The target is the POLO box duplicated region from Synechococcaceae, possibly just one domain of it.

Target sequence: MPASPALAAADAEPLEQRLAAWPSWSLPAPLPRPGQGDLIYPAWFAGRWQATNHDPSGTEPDLHYEVRFSANPQGQVVGDRAFNAAAIGQALLGEQLLQVRNDPHNPNRQLALLAGDQQLESTVVGRRTGLSSTQCFLADELALQVMHGPGDPRVSRVETLSRYALVSPNRIEAEQWQASYGSPAQGLAAEARRSWRGELVLERLDQERPT

Starting binder: EDLFDFVEDNKDLDKITKKELRKLVRKYAKENGVSSSSVSIALAIVDRFGDDDDIIGPRFLFFFFFFMFNLLPPDS

Co-folded model of the target and the binder:
Amino acid sequence: MPASPALAAADAEPLEQRLAAWPSWSLPAPLPRPGQGDLIYPAWFAGRWQATNHDPSGTEPDLHYEVRFSANPQGQVVGDRAFNAAAIGQALLGEQLLQVRNDPHNPNRQLALLAGDQQLESTVVGRRTGLSSTQCFLADELALQVMHGPGDPRVSRVETLSRYALVSPNRIEAEQWQASYGSPAQGLAAEARRSWRGELVLERLDQERPT
Amino acid sequence: EDLFDFVEDNKDLDKITKKELRKLVRKYAKENGVSSSSVSIALAIVDRFGDDDDIIGPRFLFFFFFFMFNLLPPDS
Repeated sequence: MPASPALAAADAEPLEQRLAAWPSWSLPAPLPRPGQGDLIYPAWFAGRWQATNHDPSGTEPDLHYEVRFSANPQGQVVGDRAFNAAAIGQALLGEQLLQVRNDPHNPNRQLALLAGDQQLESTVVGRRTGLSSTQCFLADELALQVMHGPGDPRVSRVETLSRYALVSPNRIEAEQWQASYGSPAQGLAAEARRSWRGELVLERLDQERPT
Repeated sequence: EDLFDFVEDNKDLDKITKKELRKLVRKYAKENGVSSSSVSIALAIVDRFGDDDDIIGPRFLFFFFFFMFNLLPPDS
């Protein structure tokens, strides 16, 4: 008997249910803690990609930057989080973003160095992934954001749910739904304070041209 | 109230211009005692895109207010 696709659909179903509630997201989100491992992507993410970030409102121009994904020592495809975060961060913040570094002991944690001796620490504290097909991948991450500076640290939470579709070997089309939340010090339960939805296209860069 | 609430109380976010956002950031900072270095960072980010009379888009506003919540704390 052929294997049922219901297992793959069930893997994505909690995320499809989450999407149905957007933009009315609240915490707690149905996102397990990620443990020690990174977000694992389908094999078709491997390589370097030109990203085009499109604002569907049409008010802002597209942003363009490179992102990349590669195999970890276990052969699983992961994002280069520091590189990718720096690429989109510099497109948004320009010279105010100085550097992004990975925590060498936790792939789920990055430190962004900003102008003015400000440092933004980002830690993924919730994650769920699913495949709705072999060519359609969903990932939802909740990040705890801690800004370090001259005063007391300031804390917020950001959730990003992404749906990626491999539409050809060299093209991924995606949508991203984002929400921000206040500090967990005001309660673990929270309603989204701000929400945004965007579109992302990744076009592969690492093919050699024929001579 | 944080910068987002302050700005929303003063202008329709669908129609806010770059010039208007700069003015509100400065007013918020003065009223809340925000450091001059934090204000300079916020204004440098606002100045990155568009002309003074351009309407600020929703992508920029989402990320701007996300960063400003962390840089320009509500109430001193």

All structures and binding effects here are predictions drawn from modelled interfaces, not measurements.

## Variant 1: R48K/F62T

Q: Binder Arg48 hydrogen-bonds to the backbone of target Gln90 and Ala91, while binder Phe62 lies against target residues 178–180 and 194–196. Would R48K/F62T bind less well than the starting design?

A: Yes, less well, by prediction. Lys48 loses both hydrogen bonds, and Thr62 reaches only target Trp196. Threonine is probably too small to replace the ring, though either mutation could be responsible.

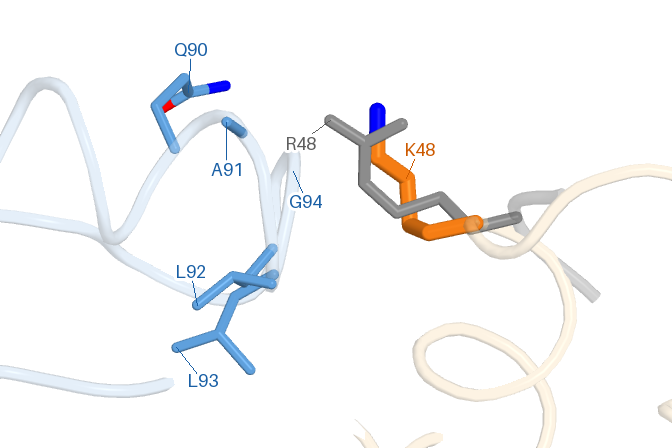
R48K near target Gln90, Ala91 and Gly94, with the old side chain gray, the new one orange and target residues blue. These views use one predicted model apiece and draw its polar contacts as dashes; the text counts only contacts that most of the models share.

## Variant 2: R48H/F69Y

Q: Binder Arg48 also touches target Leu93 and Gly94, and binder Phe69 rests on target Ser156. What is the binding outcome of R48H/F69Y?

A: A predicted improvement, making this the running best. His48 hydrogen-bonds to the target backbone at Ala91 and Gly94. Tyr69 adds contact with target Arg193 and hydrogen bonds to the backbone of Arg154 and Ser183. Both rings can combine packing with polar bonding, so either may explain the gain.

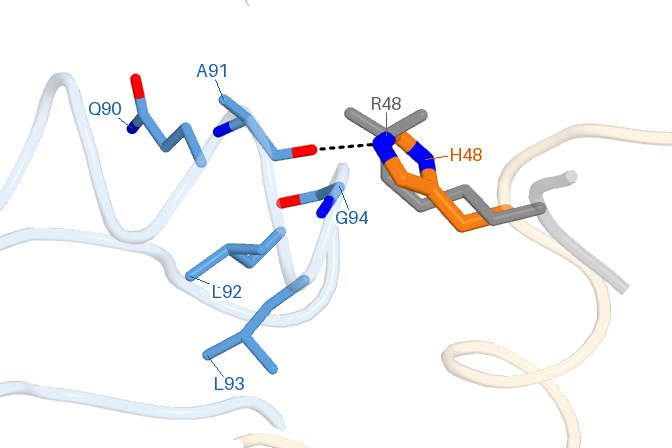
R48H beside target Ala91, Leu93 and Gly94.

## Variant 3: N70W/P73Y

Q: Binder Asn70 hydrogen-bonds to target Ser156 and touches Met147 and Arg154, the last also met by binder Pro73. Does N70W/P73Y bind more tightly or more loosely than the running best?

A: More loosely, the prediction says. Trp70 reaches target Leu120 and Gln145 but gives up the Ser156 bond, and Tyr73 finds no new partner. The added bulk may not repay the lost bond or proline's rigidity.

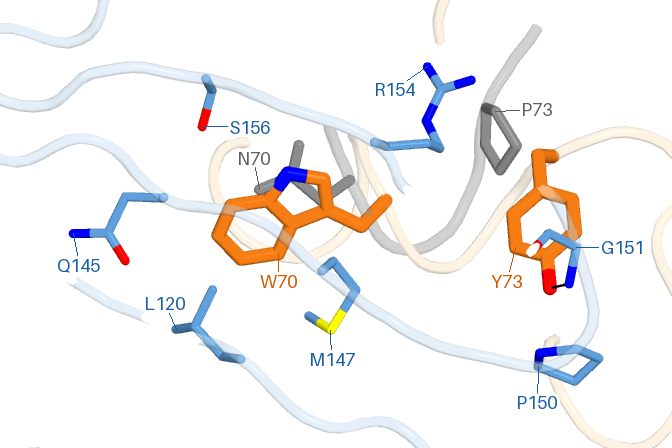
N70W/P73Y with target Leu120, Gln145, Met147, Arg154 and Ser156.

## Variant 4: D2N

Q: Binder Asp2, in the N-terminal loop, forms a salt bridge with target Arg193. Does D2N damage the interface?

A: Yes, predicted binding suffers. Asn2 only grazes Arg193, and binder Tyr69 loses its backbone hydrogen bond to target Arg154. Asparagine is nearly aspartate's shape but neutral, so this lone mutation suggests that the charge matters.

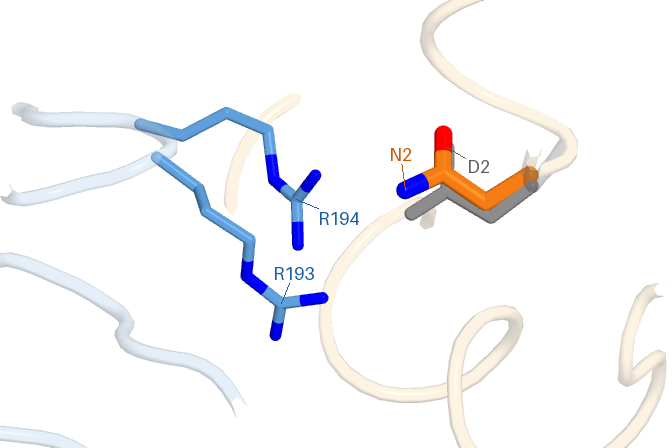
D2N next to target Arg193 and Arg194.

## Variant 5: D2W/I45R

Q: Binder Asp2 pairs with target Arg193, and Ile45, in the binder's third helix, sits against target Leu93 and Gln96. Would D2W/I45R bind less well than the running best?

A: Yes, far less well in the prediction, which cannot place the binder reliably. Removing a useful charge and putting arginine against a leucine are both plausible causes.

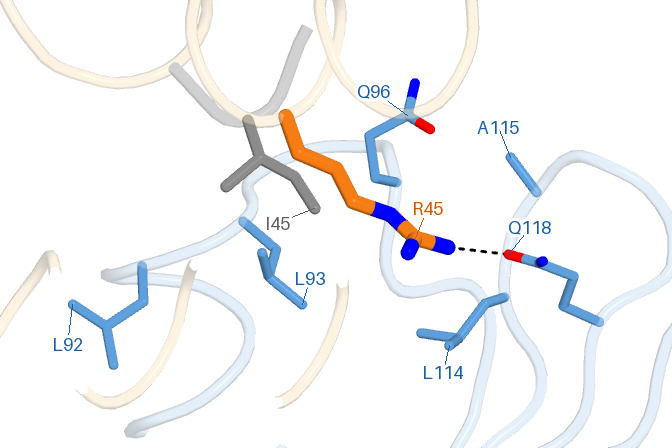
I45R near target Leu93 and Gln96.

## Variant 6: F4V/P74D

Q: Phe4, in the binder's first helix, leans on target Arg194, while binder Pro74 just brushes target Arg154. What does F4V/P74D do to binding?

A: No meaningful shift is predicted, and the running best stays. Val4 still meets Arg194, Asp74 remains peripheral, and binder Glu8 gains a salt bridge to Arg194. The ring at position 4 seems dispensable.

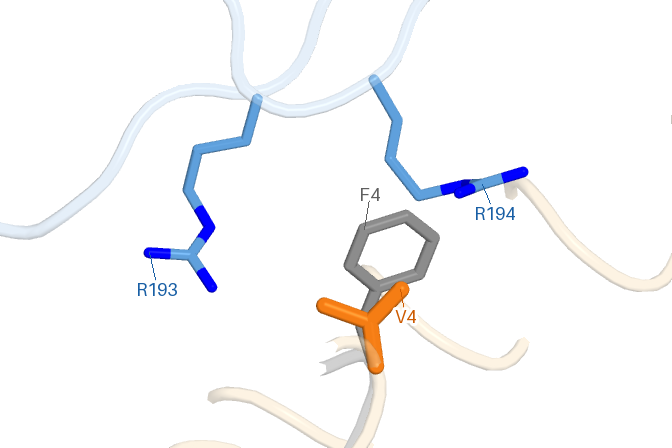
F4V beside target Arg193 and Arg194.

## Variant 7: I56L/F62I

Q: Binder loop residue Ile56 skims target Thr59 and Glu60, while binder Phe62 spans target residues 178–180 and 194–196. Is I56L/F62I a tighter or a looser binder than the running best?

A: Much looser, by prediction. Leu56 stays marginal, Ile62 keeps only target Trp196, and binder Arg59 loses a hydrogen bond to target Asn53. As with threonine, a branched side chain seems unable to cover the ring's surface, although position 56 may contribute.

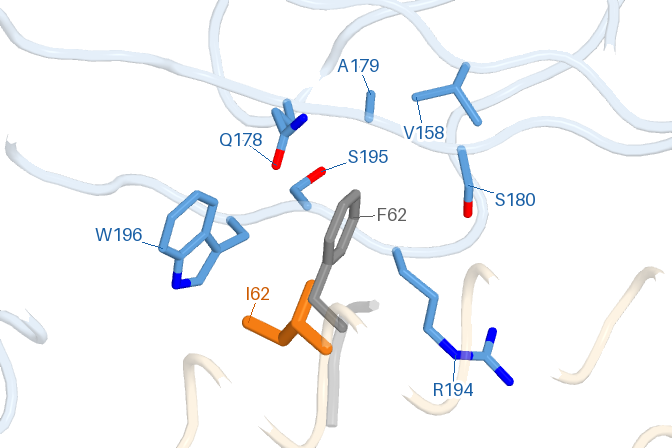
F62I among target Gln178, Ser180, Arg194 and Trp196.

## Variant 8: I56W/L71F

Q: Binder Ile56 hardly reaches target Thr59 and Glu60, and binder Leu71 contacts target Gln118. Does I56W/L71F harm the interface?

A: Yes, predicted binding suffers badly. Trp56 has no lasting partner, while Phe71 adds target Leu114 and Met147. The contacts do not explain so large a drop; the bigger side chains may strain the binder's fold or fit.

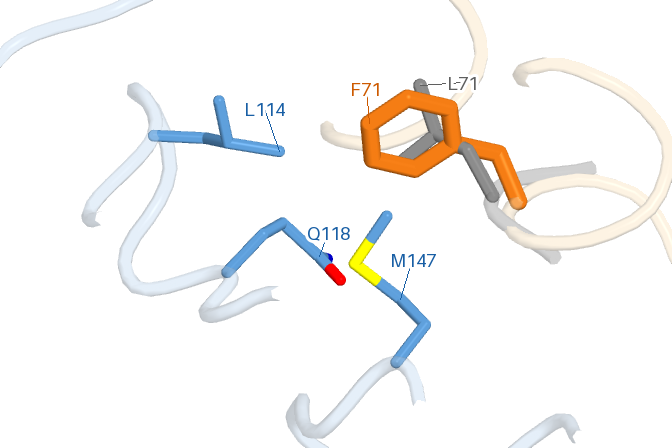
L71F with target Leu114, Gln118 and Met147.

## Variant 9: I45L/R59A

Q: Binder Ile45 touches target Leu93 and Gln96. Binder Arg59 forms a salt bridge with target Glu60 and hydrogen bonds with Asn53 and the Pro61 backbone. Would I45L/R59A bind less well than the running best?

A: Yes, it is predicted to be far weaker, with no dependable binding arrangement. Alanine can supply none of arginine's polar network, making it the likelier cause, though the milder I45L is not tested alone.

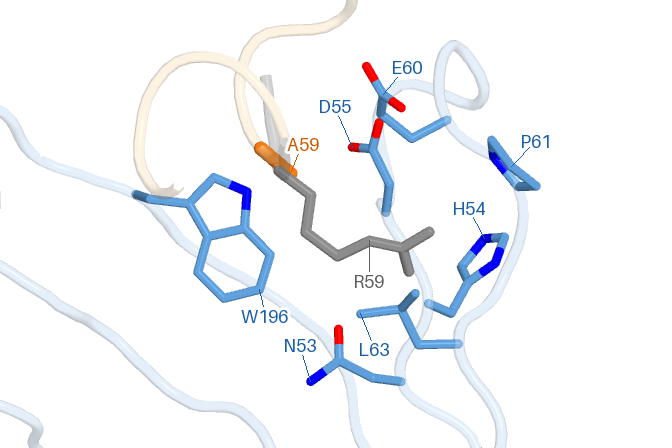
R59A near target Asn53, Glu60, Pro61 and Trp196.

## Variant 10: F63I/F65Y

Q: Binder Phe63 nestles against target Leu92, Gln178 and Trp196, and binder Phe65 against target Arg194. What is the outcome of F63I/F65Y?

A: A reduction in predicted binding. Ile63 retains only Leu92, while Tyr65 gains a hydrogen bond to target Arg193. The thinner packing may cost something, or Tyr65 may disturb an arginine that other binder residues use; the contacts cannot settle which.

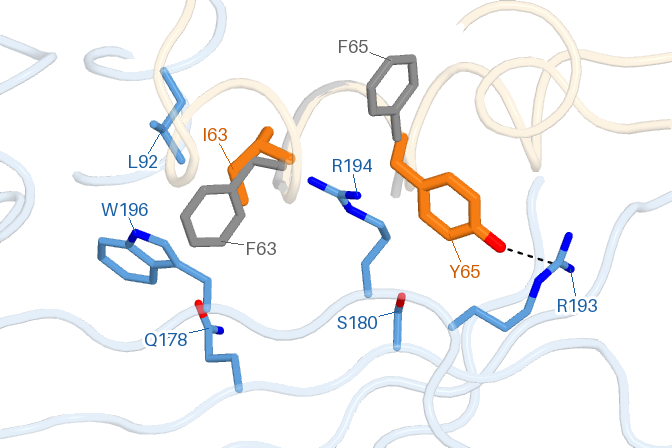
F63I/F65Y with target Leu92, Gln178, Arg193, Arg194 and Trp196.

## Variant 11: R59Y/F62L

Q: Binder Arg59 bonds to target Asn53, Glu60 and Pro61, and both it and binder Phe62 touch target Trp196. Does R59Y/F62L hold the target more tightly or more loosely than the running best?

A: Far more loosely, according to a prediction that yields no trustworthy placement. Tyrosine cannot make the salt bridge and leucine lacks the broad, flat ring, so two neighboring anchors are probably weakened at once.

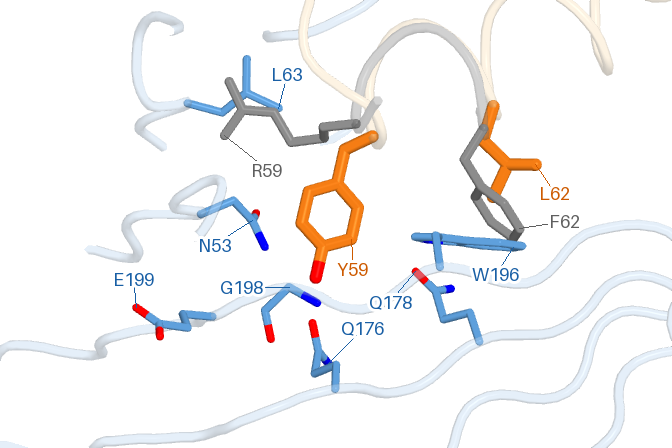
R59Y/F62L near target Asn53, Leu63, Gln178 and Trp196.

## Variant 12: F4Y/F63V

Q: Binder Phe4 meets target Arg194, and binder Phe63 meets target Leu92, Gln178 and Trp196. Does F4Y/F63V damage the interface?

A: No, predicted binding holds, and the running best is unchanged. Tyr4 keeps Arg194, while Val63 touches only Leu92. Since Ile63 sheds the same contacts, that loss alone may not explain the drop with F63I/F65Y, unless Tyr4 compensates here.

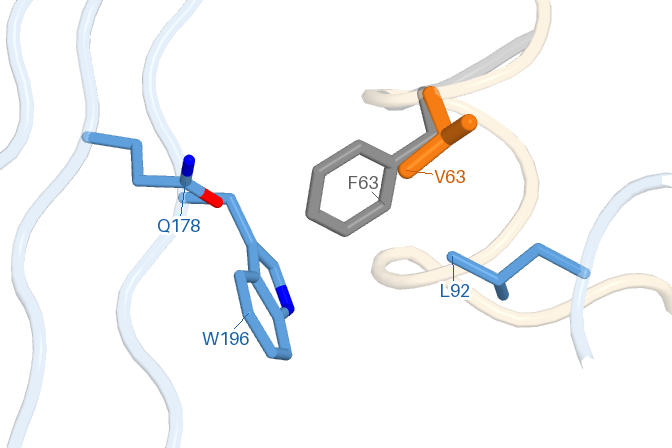
F63V beside target Leu92, Gln178 and Trp196.

## Variant 13: F63H

Q: Binder Phe63 lies by the polar target Gln178 as well as the hydrophobic Leu92 and Trp196. Would F63H alone bind less well than the running best?

A: No, it is predicted to bind better and becomes the running best. His63 keeps Leu92 and Trp196 and hydrogen-bonds to Gln178, while binder Phe66 and Phe67 gain contacts. A ring with polar nitrogens appears to suit this mixed surface.

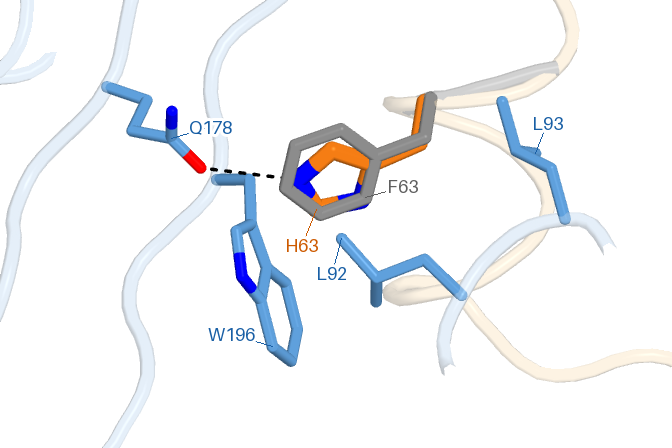
F63H among target Leu92, Gln178 and Trp196.

## Variant 14: F4D/D9E

Q: Binder Phe4 rests against the positively charged target Arg194, and binder Asp9 has no persistent target contact. How does F4D/D9E affect binding?

A: An improvement is predicted, and both mutations join the running best. Asp4 forms salt bridges with target Arg193 and Arg194. Binder Asp5 and Glu8 now also pair with Arg194, and Asp2 with target Arg154. Glu9 stays out of contact, so charge matching at position 4 is the likely reason, though it is not isolated.

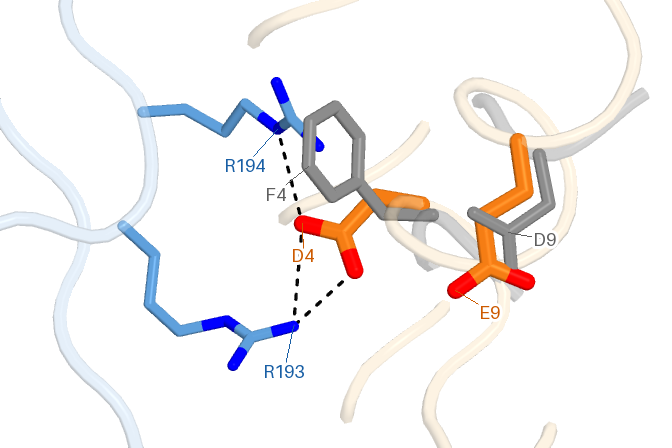
F4D/D9E with target Arg193 and Arg194.

## Variant 15: S38I/N70L

Q: Binder Ser38 grazes target Gln118, and binder Asn70 hydrogen-bonds to target Ser156 and the Arg154 backbone. Does S38I/N70L bind more tightly or more loosely than the running best?

A: Neither; predicted binding is about equal, so it is not carried forward. Ile38 settles against Gln118, and Leu70 trades the hydrogen bonds for packing along target residues 154–156. Binder Asp2 and Asp5 lose salt bridges. Gains and losses may cancel.

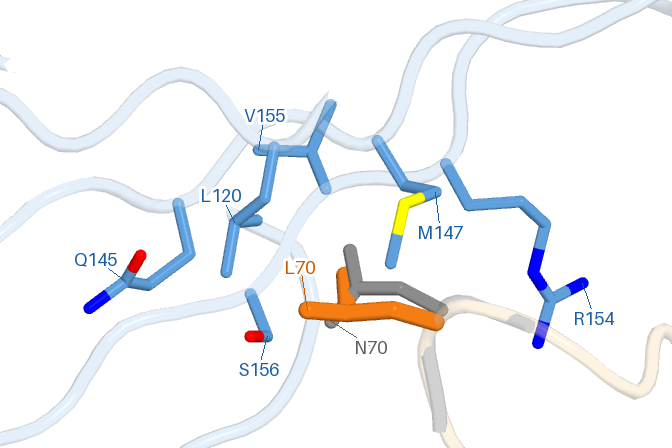
N70L near target Met147, Arg154, Val155 and Ser156.

## Variant 16: N70L/S76N

Q: Binder Asn70 bonds to target Arg154 and Ser156, while the binder's terminal Ser76 has no regular partner. Does N70L/S76N hurt the interface?

A: Yes, predicted binding declines. Leu70 again replaces hydrogen bonds with packing, binder Asp2 and Asp5 again lose salt bridges, and Asn76 stays free. Leucine may carry a cost that Ile38 offsets in the previous variant, although an effect of Asn76 cannot be excluded.

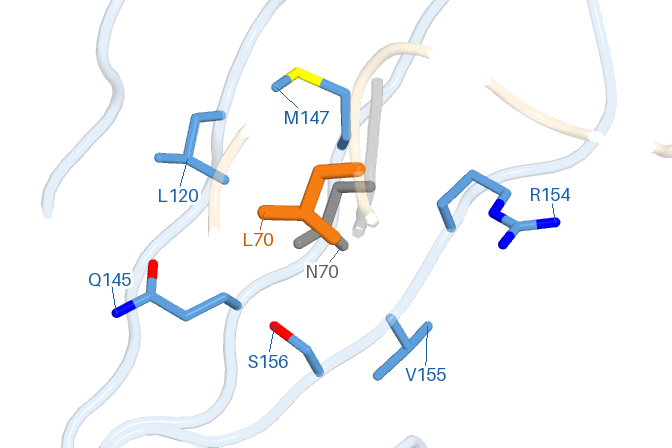
N70L with target Met147, Arg154 and Ser156.

## Variant 17: G57M/P58S

Q: The backbone of binder Gly57 hydrogen-bonds to target Glu60, and Pro58, opening the binder's fourth helix, touches target Asp55, Ser57 and Trp196. Would G57M/P58S bind less well than the running best?

A: Yes, much less well by prediction, and where the binder sits becomes uncertain. Glycine permits tight turns and proline favors helix starts, so replacing both may reshape the backbone that presents binder Arg59.

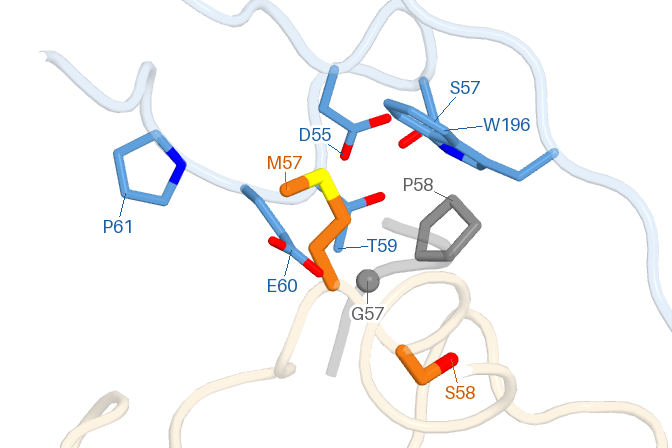
G57M/P58S laid onto the earlier design's pose, near target Asp55, Ser57, Glu60 and Trp196.

## The final design

The overall best is variant 14, carrying F4D/D9E/R48H/F63H/F69Y. It is predicted to bind far better than the start, with a confidently modelled interface.

Final binder: EDLDDFVEENKDLDKITKKELRKLVRKYAKENGVSSSSVSIALAIVDHFGDDDDIIGPRFLFHFFFFMYNLLPPDS

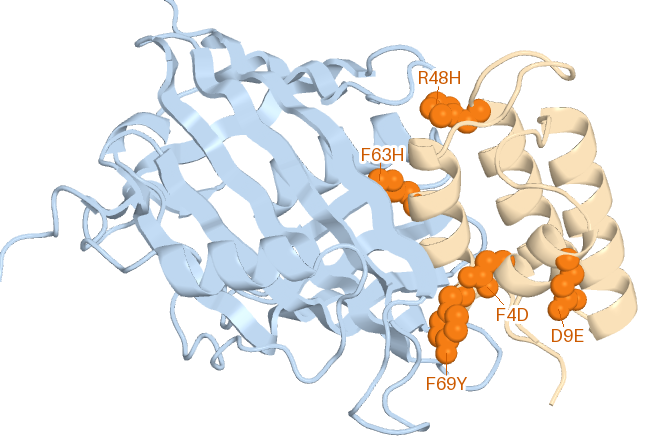
The final complex, with the target pale blue, the binder pale orange and side chains that differ from the start as orange spheres.

## What this target wants

The predictions favor an interface built around the binder's fourth helix. Arg59 supplies charge and hydrogen bonds to target Glu60, Asn53 and Pro61, Phe62 lays a broad ring beside target Trp196, and Phe66 and Phe67 extend the packing.

Where the surface mixes polar and hydrophobic groups, they favor rings that can hydrogen-bond: His63 most clearly, and His48 and Tyr69 as a pair. Small, polar Asn70 suits target Ser156. Acidic binder residues at 2, 4, 5 and 8 complement target Arg154, Arg193 and Arg194.

The predictions argue against neutralizing binder Asp2. Less directly, because these mutations come in pairs, they also discourage replacing Arg59, shrinking Phe62, or altering Ile45, Ile56 or the Gly57–Pro58 turn. Extra bulk at binder positions 70 and 71 adds contacts, yet the variants carrying it are predicted to bind less well.